# Reading a minibinder interface through its substitutions

The target is a lipocalin family protein from Flavobacterium sp.

Target sequence: MKKIITLFVLVAMSLSFSYCSDDDNDSTAVTEAGIAKKWYYVSYEVNGQTIPYENSDCARDYIKFISGGTFEEYLVMSCDPLVAETVNGTWSLSGNIITLTFEGDDATSATISSLTETTMQATDQWDFDDNGTEETVKINFSTQ

Starting minibinder sequence: QRGPAYHNLLYIKVLRDYVLENSDDPELRREARRLLEEAEKIPDHERYDIFKRQQALLKRASQ

Predicted starting complex, target first:
Amino acid sequence: MKKIITLFVLVAMSLSFSYCSDDDNDSTAVTEAGIAKKWYYVSYEVNGQTIPYENSDCARDYIKFISGGTFEEYLVMSCDPLVAETVNGTWSLSGNIITLTFEGDDATSATISSLTETTMQATDQWDFDDNGTEETVKINFSTQ
Amino acid sequence: QRGPAYHNLLYIKVLRDYVLENSDDPELRREARRLLEEAEKIPDHERYDIFKRQQALLKRASQ
Repeated sequence: MKKIITLFVLVAMSLSFSYCSDDDNDSTAVTEAGIAKKWYYVSYEVNGQTIPYENSDCARDYIKFISGGTFEEYLVMSCDPLVAETVNGTWSLSGNIITLTFEGDDATSATISSLTETTMQATDQWDFDDNGTEETVKINFSTQ
Repeated sequence: QRGPAYHNLLYIKVLRDYVLENSDDPELRREARRLLEEAEKIPDHERYDIFKRQQALLKRASQ
């Protein structure tokens, strides 16, 4: 079981949390076509703070959703020597709930709370500080 | 102040495997195993320093 899947896995296994908001006409069309792109990790928002995603110096970590329901996640553990991991899995979308199944692991879900042509935000409940209390965590992604 | 690293244990494990696959130096191999064992005993938010130490060990193993 690989821990890199925990960015979505830790949050979605126990939650049927509906992200309830009024319709927002500038970001409300969550579609498979809009998600099926390469998404670089940008930042987390938790407890009123924005925390930049720590990338390696040589490459950006990303998750790429592929039409047809597969994904690849690329994570760089070291630049010199280069050590990186590609993690594969499957995904599906129901409304604004994305469900990911990492290879060799159980399915996990999150709410796509915002989607534009170049940005995506996924939201779920998560013990971000590993203190036993779950917080709302937003993960911000960008195609650029 | 550092935020929690969600991948620290995985990264420590992958880097341990790299040392074992790329070095015959018994001291480096022993230390890579020990760092993972140390990391497995603590919560993920406490593992960042071990991850950085594993990175340094990996650099030595690749030379």

Every structure and binding effect here comes from a prediction model, so treat each as a plausible estimate, not a measurement.

## Round 1: Tyr11 to Pro, Ser62 to Trp

In the binder's first helix, Tyr11 rests against target Leu75 and Met77; in its third, Ser62 touches target Pro81. What happens with proline and tryptophan in their places?

Result: Predicted binding is far weaker, and the starting design remains the incumbent. The variant cannot be placed confidently on the target. Proline may disrupt the helix, though the tryptophan could also contribute.

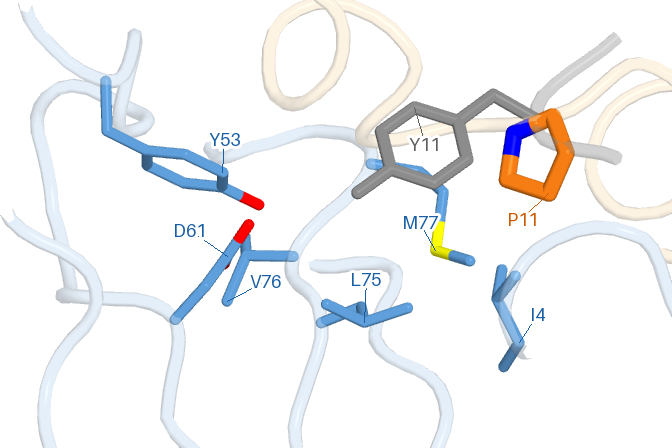
Tyr11 to Pro, laid onto the earlier pose, with the old side chain gray, the new one orange, and target residues including Leu75 and Met77 blue. The close-ups each come from a single predicted structure, whose polar contacts are dashed; the text counts only contacts that most of the models share.

## Round 2: Tyr11 to Lys

What if binder Tyr11, lying against target Leu75 and Met77, becomes lysine instead?

Result: Predicted affinity is much higher, making this the incumbent. Lys11 still touches target Met77, and adds a salt bridge to Asp61 and a hydrogen bond to the Val76 backbone. Its greasy stem and charged tip probably suit this mixed surface. The pose also shifts: binder Arg2 reaches target Phe102 and Asp105, binder Pro4 meets target Tyr41, and binder Tyr18 leaves target Pro81.

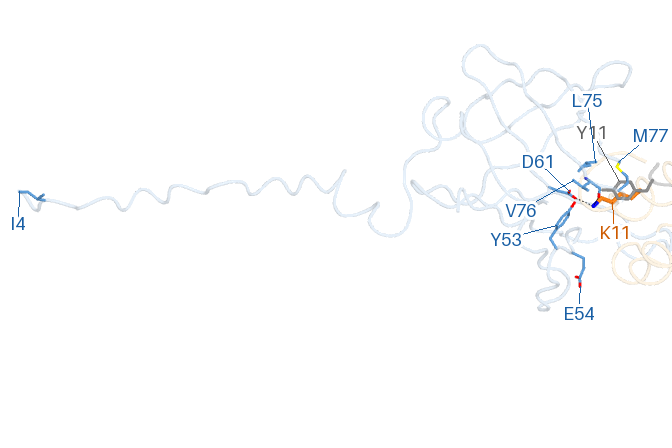
Tyr11 to Lys, with target Asp61, Leu75, Val76 and Met77.

## Round 3: His7 to Phe, Leu10 to Lys

Binder His7 nestles against target Tyr41, Tyr53 and Leu75, hydrogen bonding to Tyr53 and Glu73. One helical turn along, Leu10 only grazes target Leu75. How do phenylalanine and lysine compare?

Result: The pair is expected to hurt and is dropped. Lys10 gains packing with target Leu75 and a salt bridge to Glu85. Phe7 keeps both target tyrosines, but its ring cannot make histidine's hydrogen bonds, a loss that may outweigh those gains.

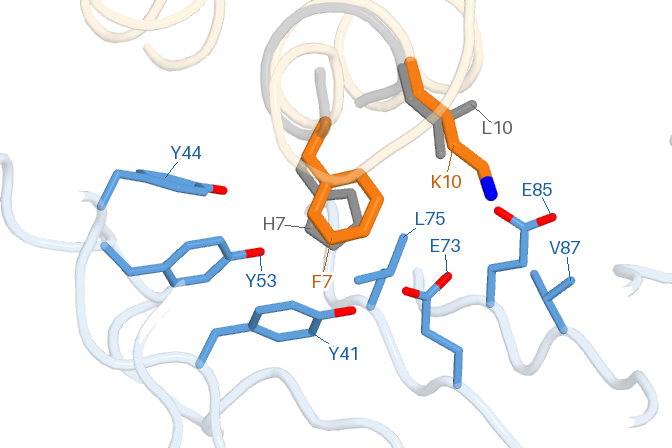
His7 to Phe and Leu10 to Lys, with target Tyr41, Tyr53, Glu73, Leu75 and Glu85.

## Round 4: Leu15 to Gly

Leu15, in the binder's first helix, covers target Met77 and Val83. What does removing its side chain do?

Result: Predicted binding is weaker, so leucine stays. Gly15 has no lasting contact, although binder Tyr18 now reaches target Pro81 and binder Gln55 hydrogen bonds to target Ser78. Lost hydrophobic packing and a floppier helix are both plausible costs.

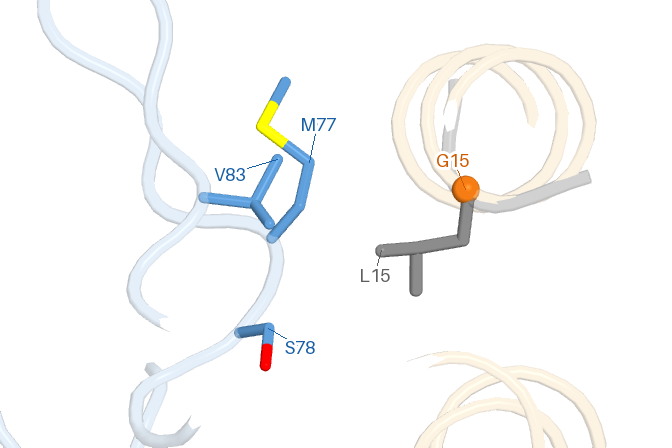
Leu15 to Gly, with target Met77, Ser78 and Val83.

## Round 5: Pro43 to Lys, Asp44 to Met

Binder Pro43 sits in a loop against target Asp129, while its neighbor Asp44, in the third helix, has no consistent partner. How do lysine and methionine fare here?

Result: The substitutions are predicted to destabilize the complex and are not kept. Met44 finds target Phe128, but Lys43 loses the proline's contact. The loop may also miss proline's rigidity.

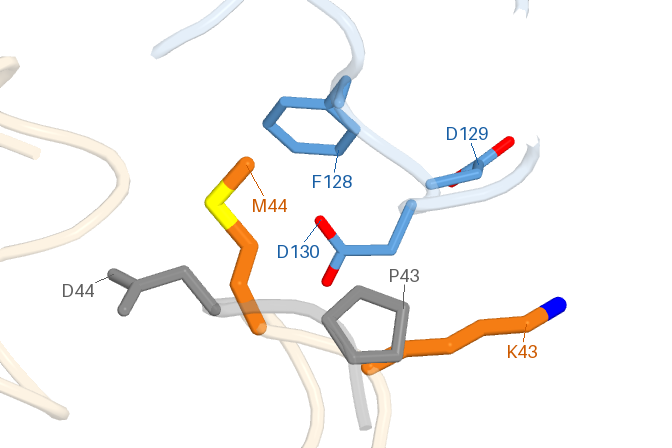
Pro43 to Lys and Asp44 to Met, with target Phe128, Asp129 and Asp130.

## Round 6: Arg47 to Tyr

Arg47, in the binder's third helix, makes no persistent contact with the target. What follows when it becomes tyrosine?

Result: Predicted affinity is much lower, and the incumbent stands. Tyr47 finds no partner either, yet the pose shifts, moving binder Pro4 from target Tyr41 to Tyr44. The contacts do not explain so large a loss.

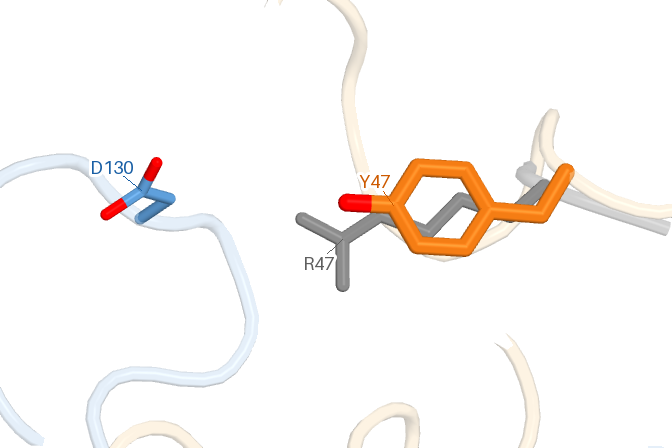
Arg47 to Tyr, with target Asp130.

## Round 7: His45 to Ile, Phe51 to Tyr

Along the binder's third helix, His45 leans on target Ile51 and Phe128, and Phe51 on target Met77. What comes of pairing isoleucine at 45 with tyrosine at 51?

Result: The combination is predicted to be strongly deleterious and is set aside. No reliable pose emerges, leaving no contacts to interpret and no way to single out either substitution.

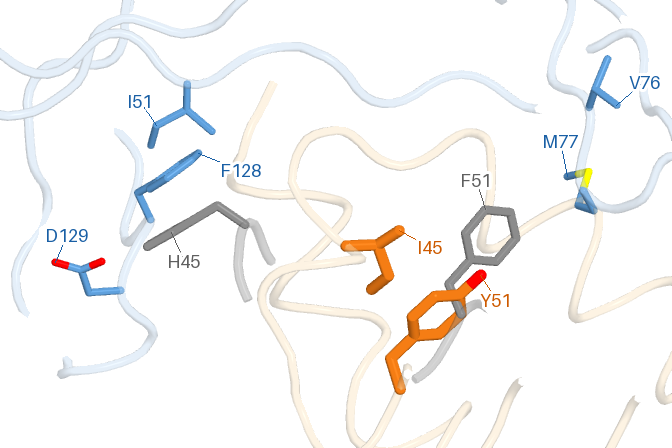
His45 to Ile and Phe51 to Tyr, laid onto the earlier pose, with target Ile51, Met77 and Phe128.

## Round 8: Ala5 to Val, Leu15 to Val

Ala5, in the binder's opening loop, touches target Trp126; binder Leu15 lies on target Met77 and Val83. How does valine do at both positions?

Result: Predicted binding is weaker, so neither carries forward. Val5 contacts target Tyr44, Trp126 and Phe128, and binder Leu58 picks up target Ser78 and Val83, but Val15 merely brushes target Met77. As with glycine, shortening residue 15 seems the likely cost.

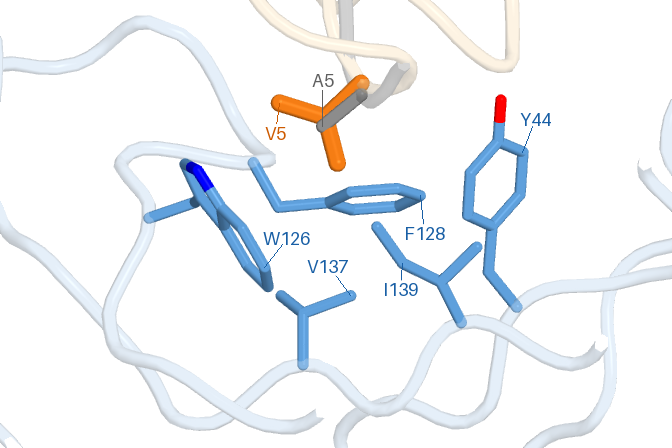
Ala5 to Val, with target Tyr44, Trp126 and Phe128.

## Round 9: Gln55 to Tyr

From the binder's third helix, Gln55 hydrogen bonds to the backbone of target Met77. What does tyrosine do there?

Result: It is predicted to destabilize the complex greatly, and glutamine stays. The binder adopts another pose, with Tyr55 against target Phe128 and Asp129. Glutamine's slender amide probably helps locate the helix in a way the bulky ring cannot.

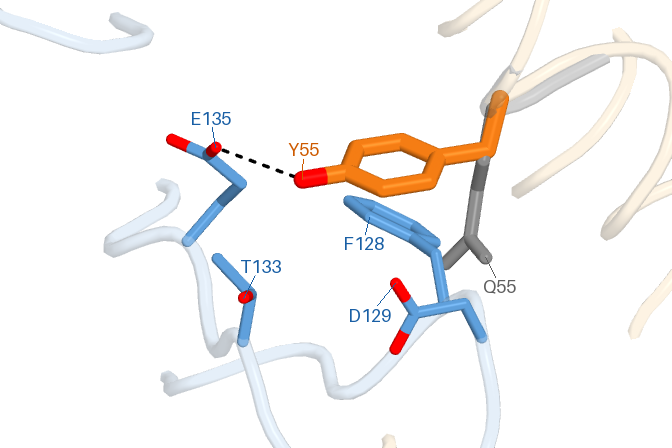
Gln55 to Tyr, with the old binder laid onto the new pose near target Phe128 and Asp129.

## Round 10: Asp44 to Trp

Binder Asp44 has no regular contact across the interface. Does a large aromatic side chain change the picture?

Result: The substitution is predicted to be neutral and is not adopted. Trp44 reaches target Tyr44, Ile51 and Phe128, and binder Lys11 adds packing with target Val76, but binder His45 loses target Ile51. The tryptophan may partly be taking over surface that was already covered.

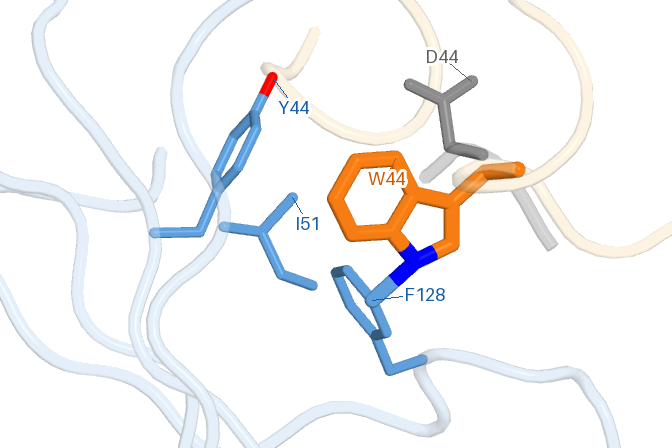
Asp44 to Trp, with target Tyr44, Ile51 and Phe128.

## Round 11: His45 to Ile, Tyr48 to Lys

Binder His45 contacts target Ile51 and Phe128, and a turn later Tyr48 lies against target Glu54. What if they become isoleucine and lysine?

Result: Predicted affinity is about the same, so the incumbent holds. Ile45 retains only target Ile51, while binder Leu58 gains target Val83. Lys48 touches target Glu54 without forming a salt bridge, which may be why the opposite charge brings no evident gain.

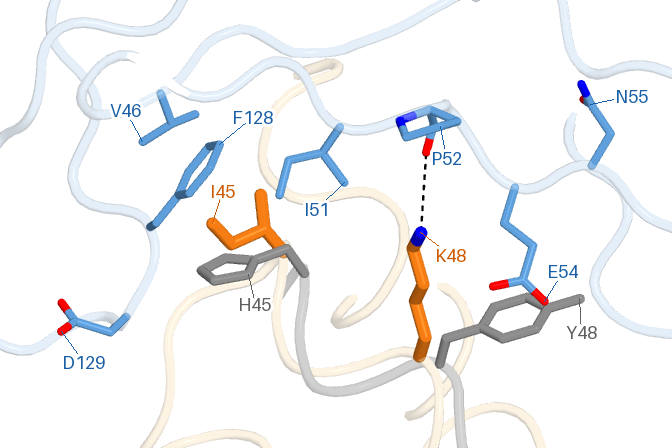
His45 to Ile and Tyr48 to Lys, with target Ile51, Glu54 and Phe128.

## Round 12: Phe51 to Tyr

Binder Phe51 rests on target Met77. What does adding a hydroxyl do on its own?

Result: Predicted binding is essentially unchanged, and the incumbent is retained. Tyr51 keeps the packing and hydrogen bonds to the target Met77 backbone, perhaps just repaying the cost of shedding water. Both substitutions from round 7 are thus tolerated in other settings, so that loss may stem from their combination, although Ile45 is untested alone.

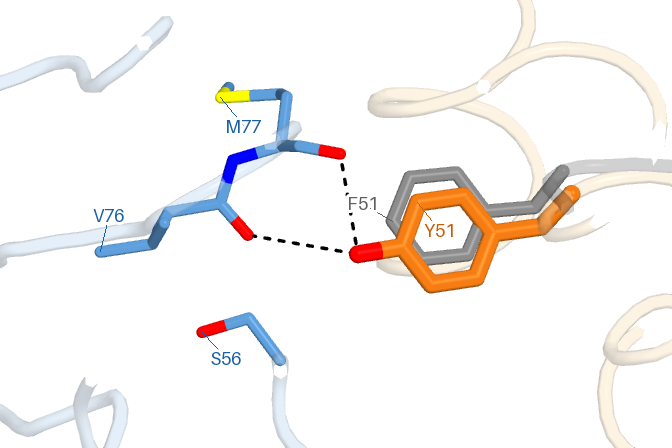
Phe51 to Tyr, with target Ser56, Val76 and Met77.

## Round 13: Arg2 to Tyr, Gln55 to Met

In the binder's opening loop, Arg2 lies on target Phe102 and forms a salt bridge with Asp105. Binder Gln55 bonds to the target Met77 backbone. How do tyrosine and methionine serve instead?

Result: Together they are expected to hurt badly, and both are discarded. In a different pose, Tyr2 only skims target Asp105, and Met55 scarcely reaches target Asp127 and Phe128. Losing either polar anchor could be responsible.

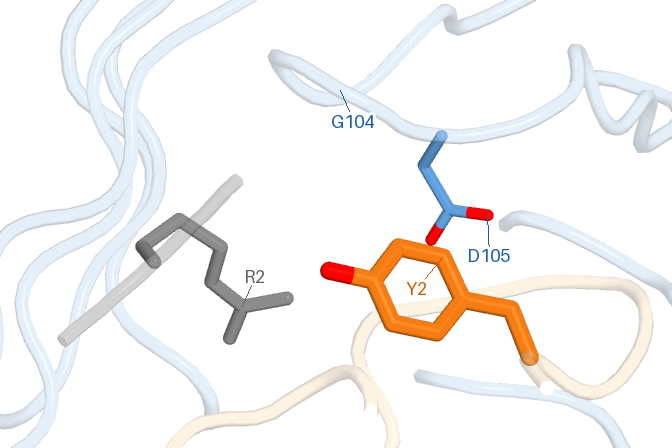
Arg2 to Tyr, with the old binder laid onto the new pose near target Gly104 and Asp105.

## Round 14: Ala5 to Pro, Leu58 to Val

Binder Ala5 meets target Trp126 from the loop, and Leu58 meets target Pro81 from the third helix. What is the effect of proline and valine, respectively?

Result: The pair is predicted to stabilize the complex and joins the incumbent. Pro5 fits against target Trp126, Phe128 and Ile139, while Val58 keeps target Pro81. Proline plausibly fills this hydrophobic patch and stiffens the loop, but its share cannot be separated from valine's.

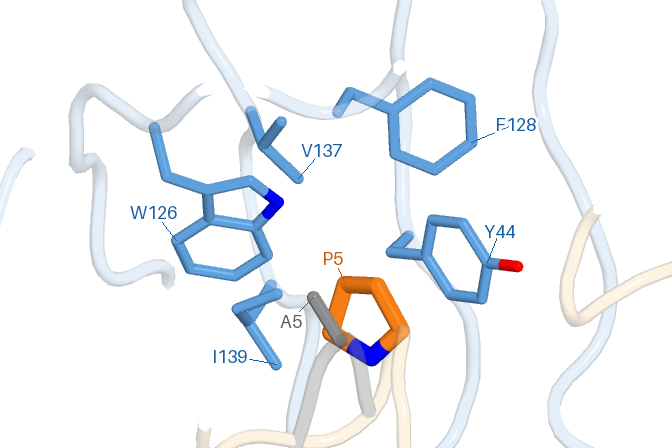
Ala5 to Pro, with target Trp126, Phe128 and Ile139.

## Round 15: His7 to Trp, Gln55 to Leu

Binder His7 sits among target Tyr41, Tyr53 and Leu75, hydrogen bonding to Tyr53, and binder Gln55 still bonds to the target Met77 backbone. What happens with tryptophan at 7 and leucine at 55?

Result: Predicted affinity is far lower, leaving the incumbent in place. The model settles on no trustworthy pose. Tryptophan may crowd its site, and leucine's side chain cannot hydrogen bond; either could matter.

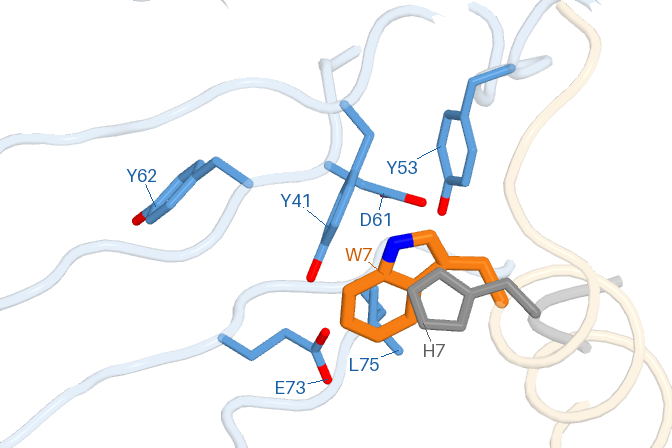
His7 to Trp, laid onto the earlier pose, with target Tyr41, Tyr53, Glu73 and Leu75.

## Round 16: Tyr48 to His, Phe51 to Leu

Binder Tyr48 presses against target Glu54, and binder Phe51 against target Met77. How do the smaller histidine and leucine compare?

Result: The change is predicted to be beneficial, and both substitutions enter the incumbent. His48 keeps the contact with target Glu54 and adds a hydrogen bond, while Leu51 hardly reaches target Met77. Binder Lys11 gains packing with target Val76, and binder Leu15 and Gln55 with target Ser78. The new bond, closer seating of the helices, or both may account for the gain.

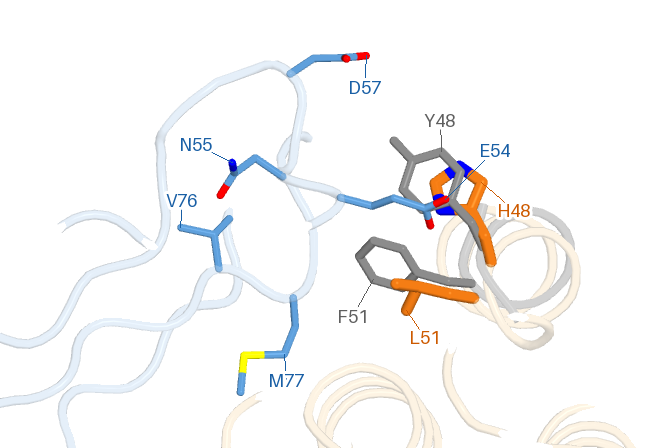
Tyr48 to His and Phe51 to Leu, with target Glu54, Val76 and Met77.

## Round 17: Tyr6 to Val

Tyr6, in the binder's opening loop, lies against target Trp126 and hydrogen bonds to the Asp127 backbone. What does valine do in its place?

Result: Predicted binding is much weaker, so tyrosine stays. The binder takes a different pose, where Val6 makes only glancing contact with target Tyr41, Phe102 and Ile139. Tyrosine's reach and hydroxyl probably help hold the loop in position.

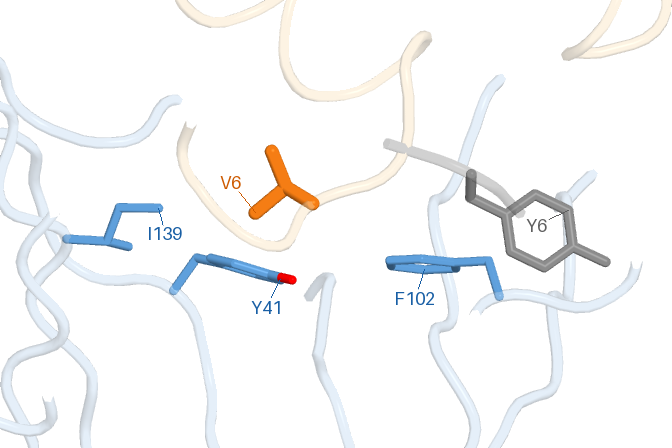
Tyr6 to Val, with the old binder laid onto the new pose near target Tyr41, Phe102 and Ile139.

## The final design: Ala5 to Pro, Tyr11 to Lys, Tyr48 to His, Phe51 to Leu, Leu58 to Val

The incumbent from round 16 is the best overall, with a confidently modelled interface and much higher predicted affinity than the start.

Final sequence: QRGPPYHNLLKIKVLRDYVLENSDDPELRREARRLLEEAEKIPDHERHDILKRQQALVKRASQ

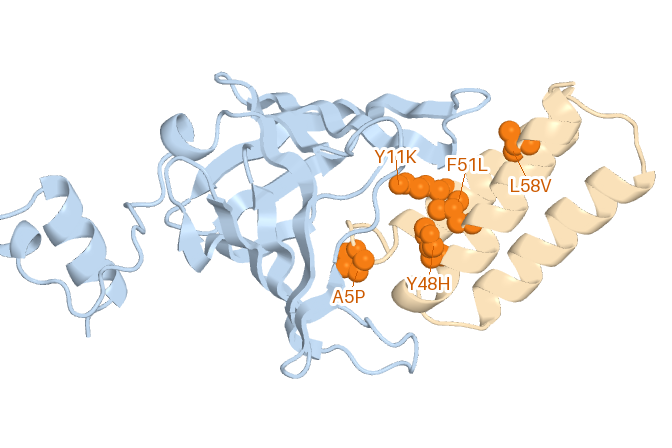
The final complex, with the target pale blue, the binder pale orange, and side chains that differ from the start as orange spheres.

## What this target wants from a binder

In the binder's first helix, the predictions most clearly favor lysine at 11, which pairs with target Asp61 while lying along Met77. They also favor leucine at 15 over shorter residues, covering target Met77 and Val83. Histidine at 7 appears to suit target Tyr53 and Glu73, though it is only ever replaced alongside another residue.

In the opening loop, the preferred design has Arg2 for target Asp105, with Pro5 and Tyr6 on the hydrophobic patch around target Trp126. In the third helix, it keeps Gln55 for the target Met77 backbone and uses His48 for target Glu54. The support for Pro5 is shared with Val58, and that for His48 with Leu51.

The predictions argue against proline or glycine at the first helix's tested contact positions, against trading polar anchors for hydrophobic bulk, and, for unclear reasons, against tyrosine at 47. Extra contacts alone, as with binder Trp44 or Tyr51, need not raise predicted affinity. The favored binder combines snug hydrophobic packing with polar side chains that reach specific partners.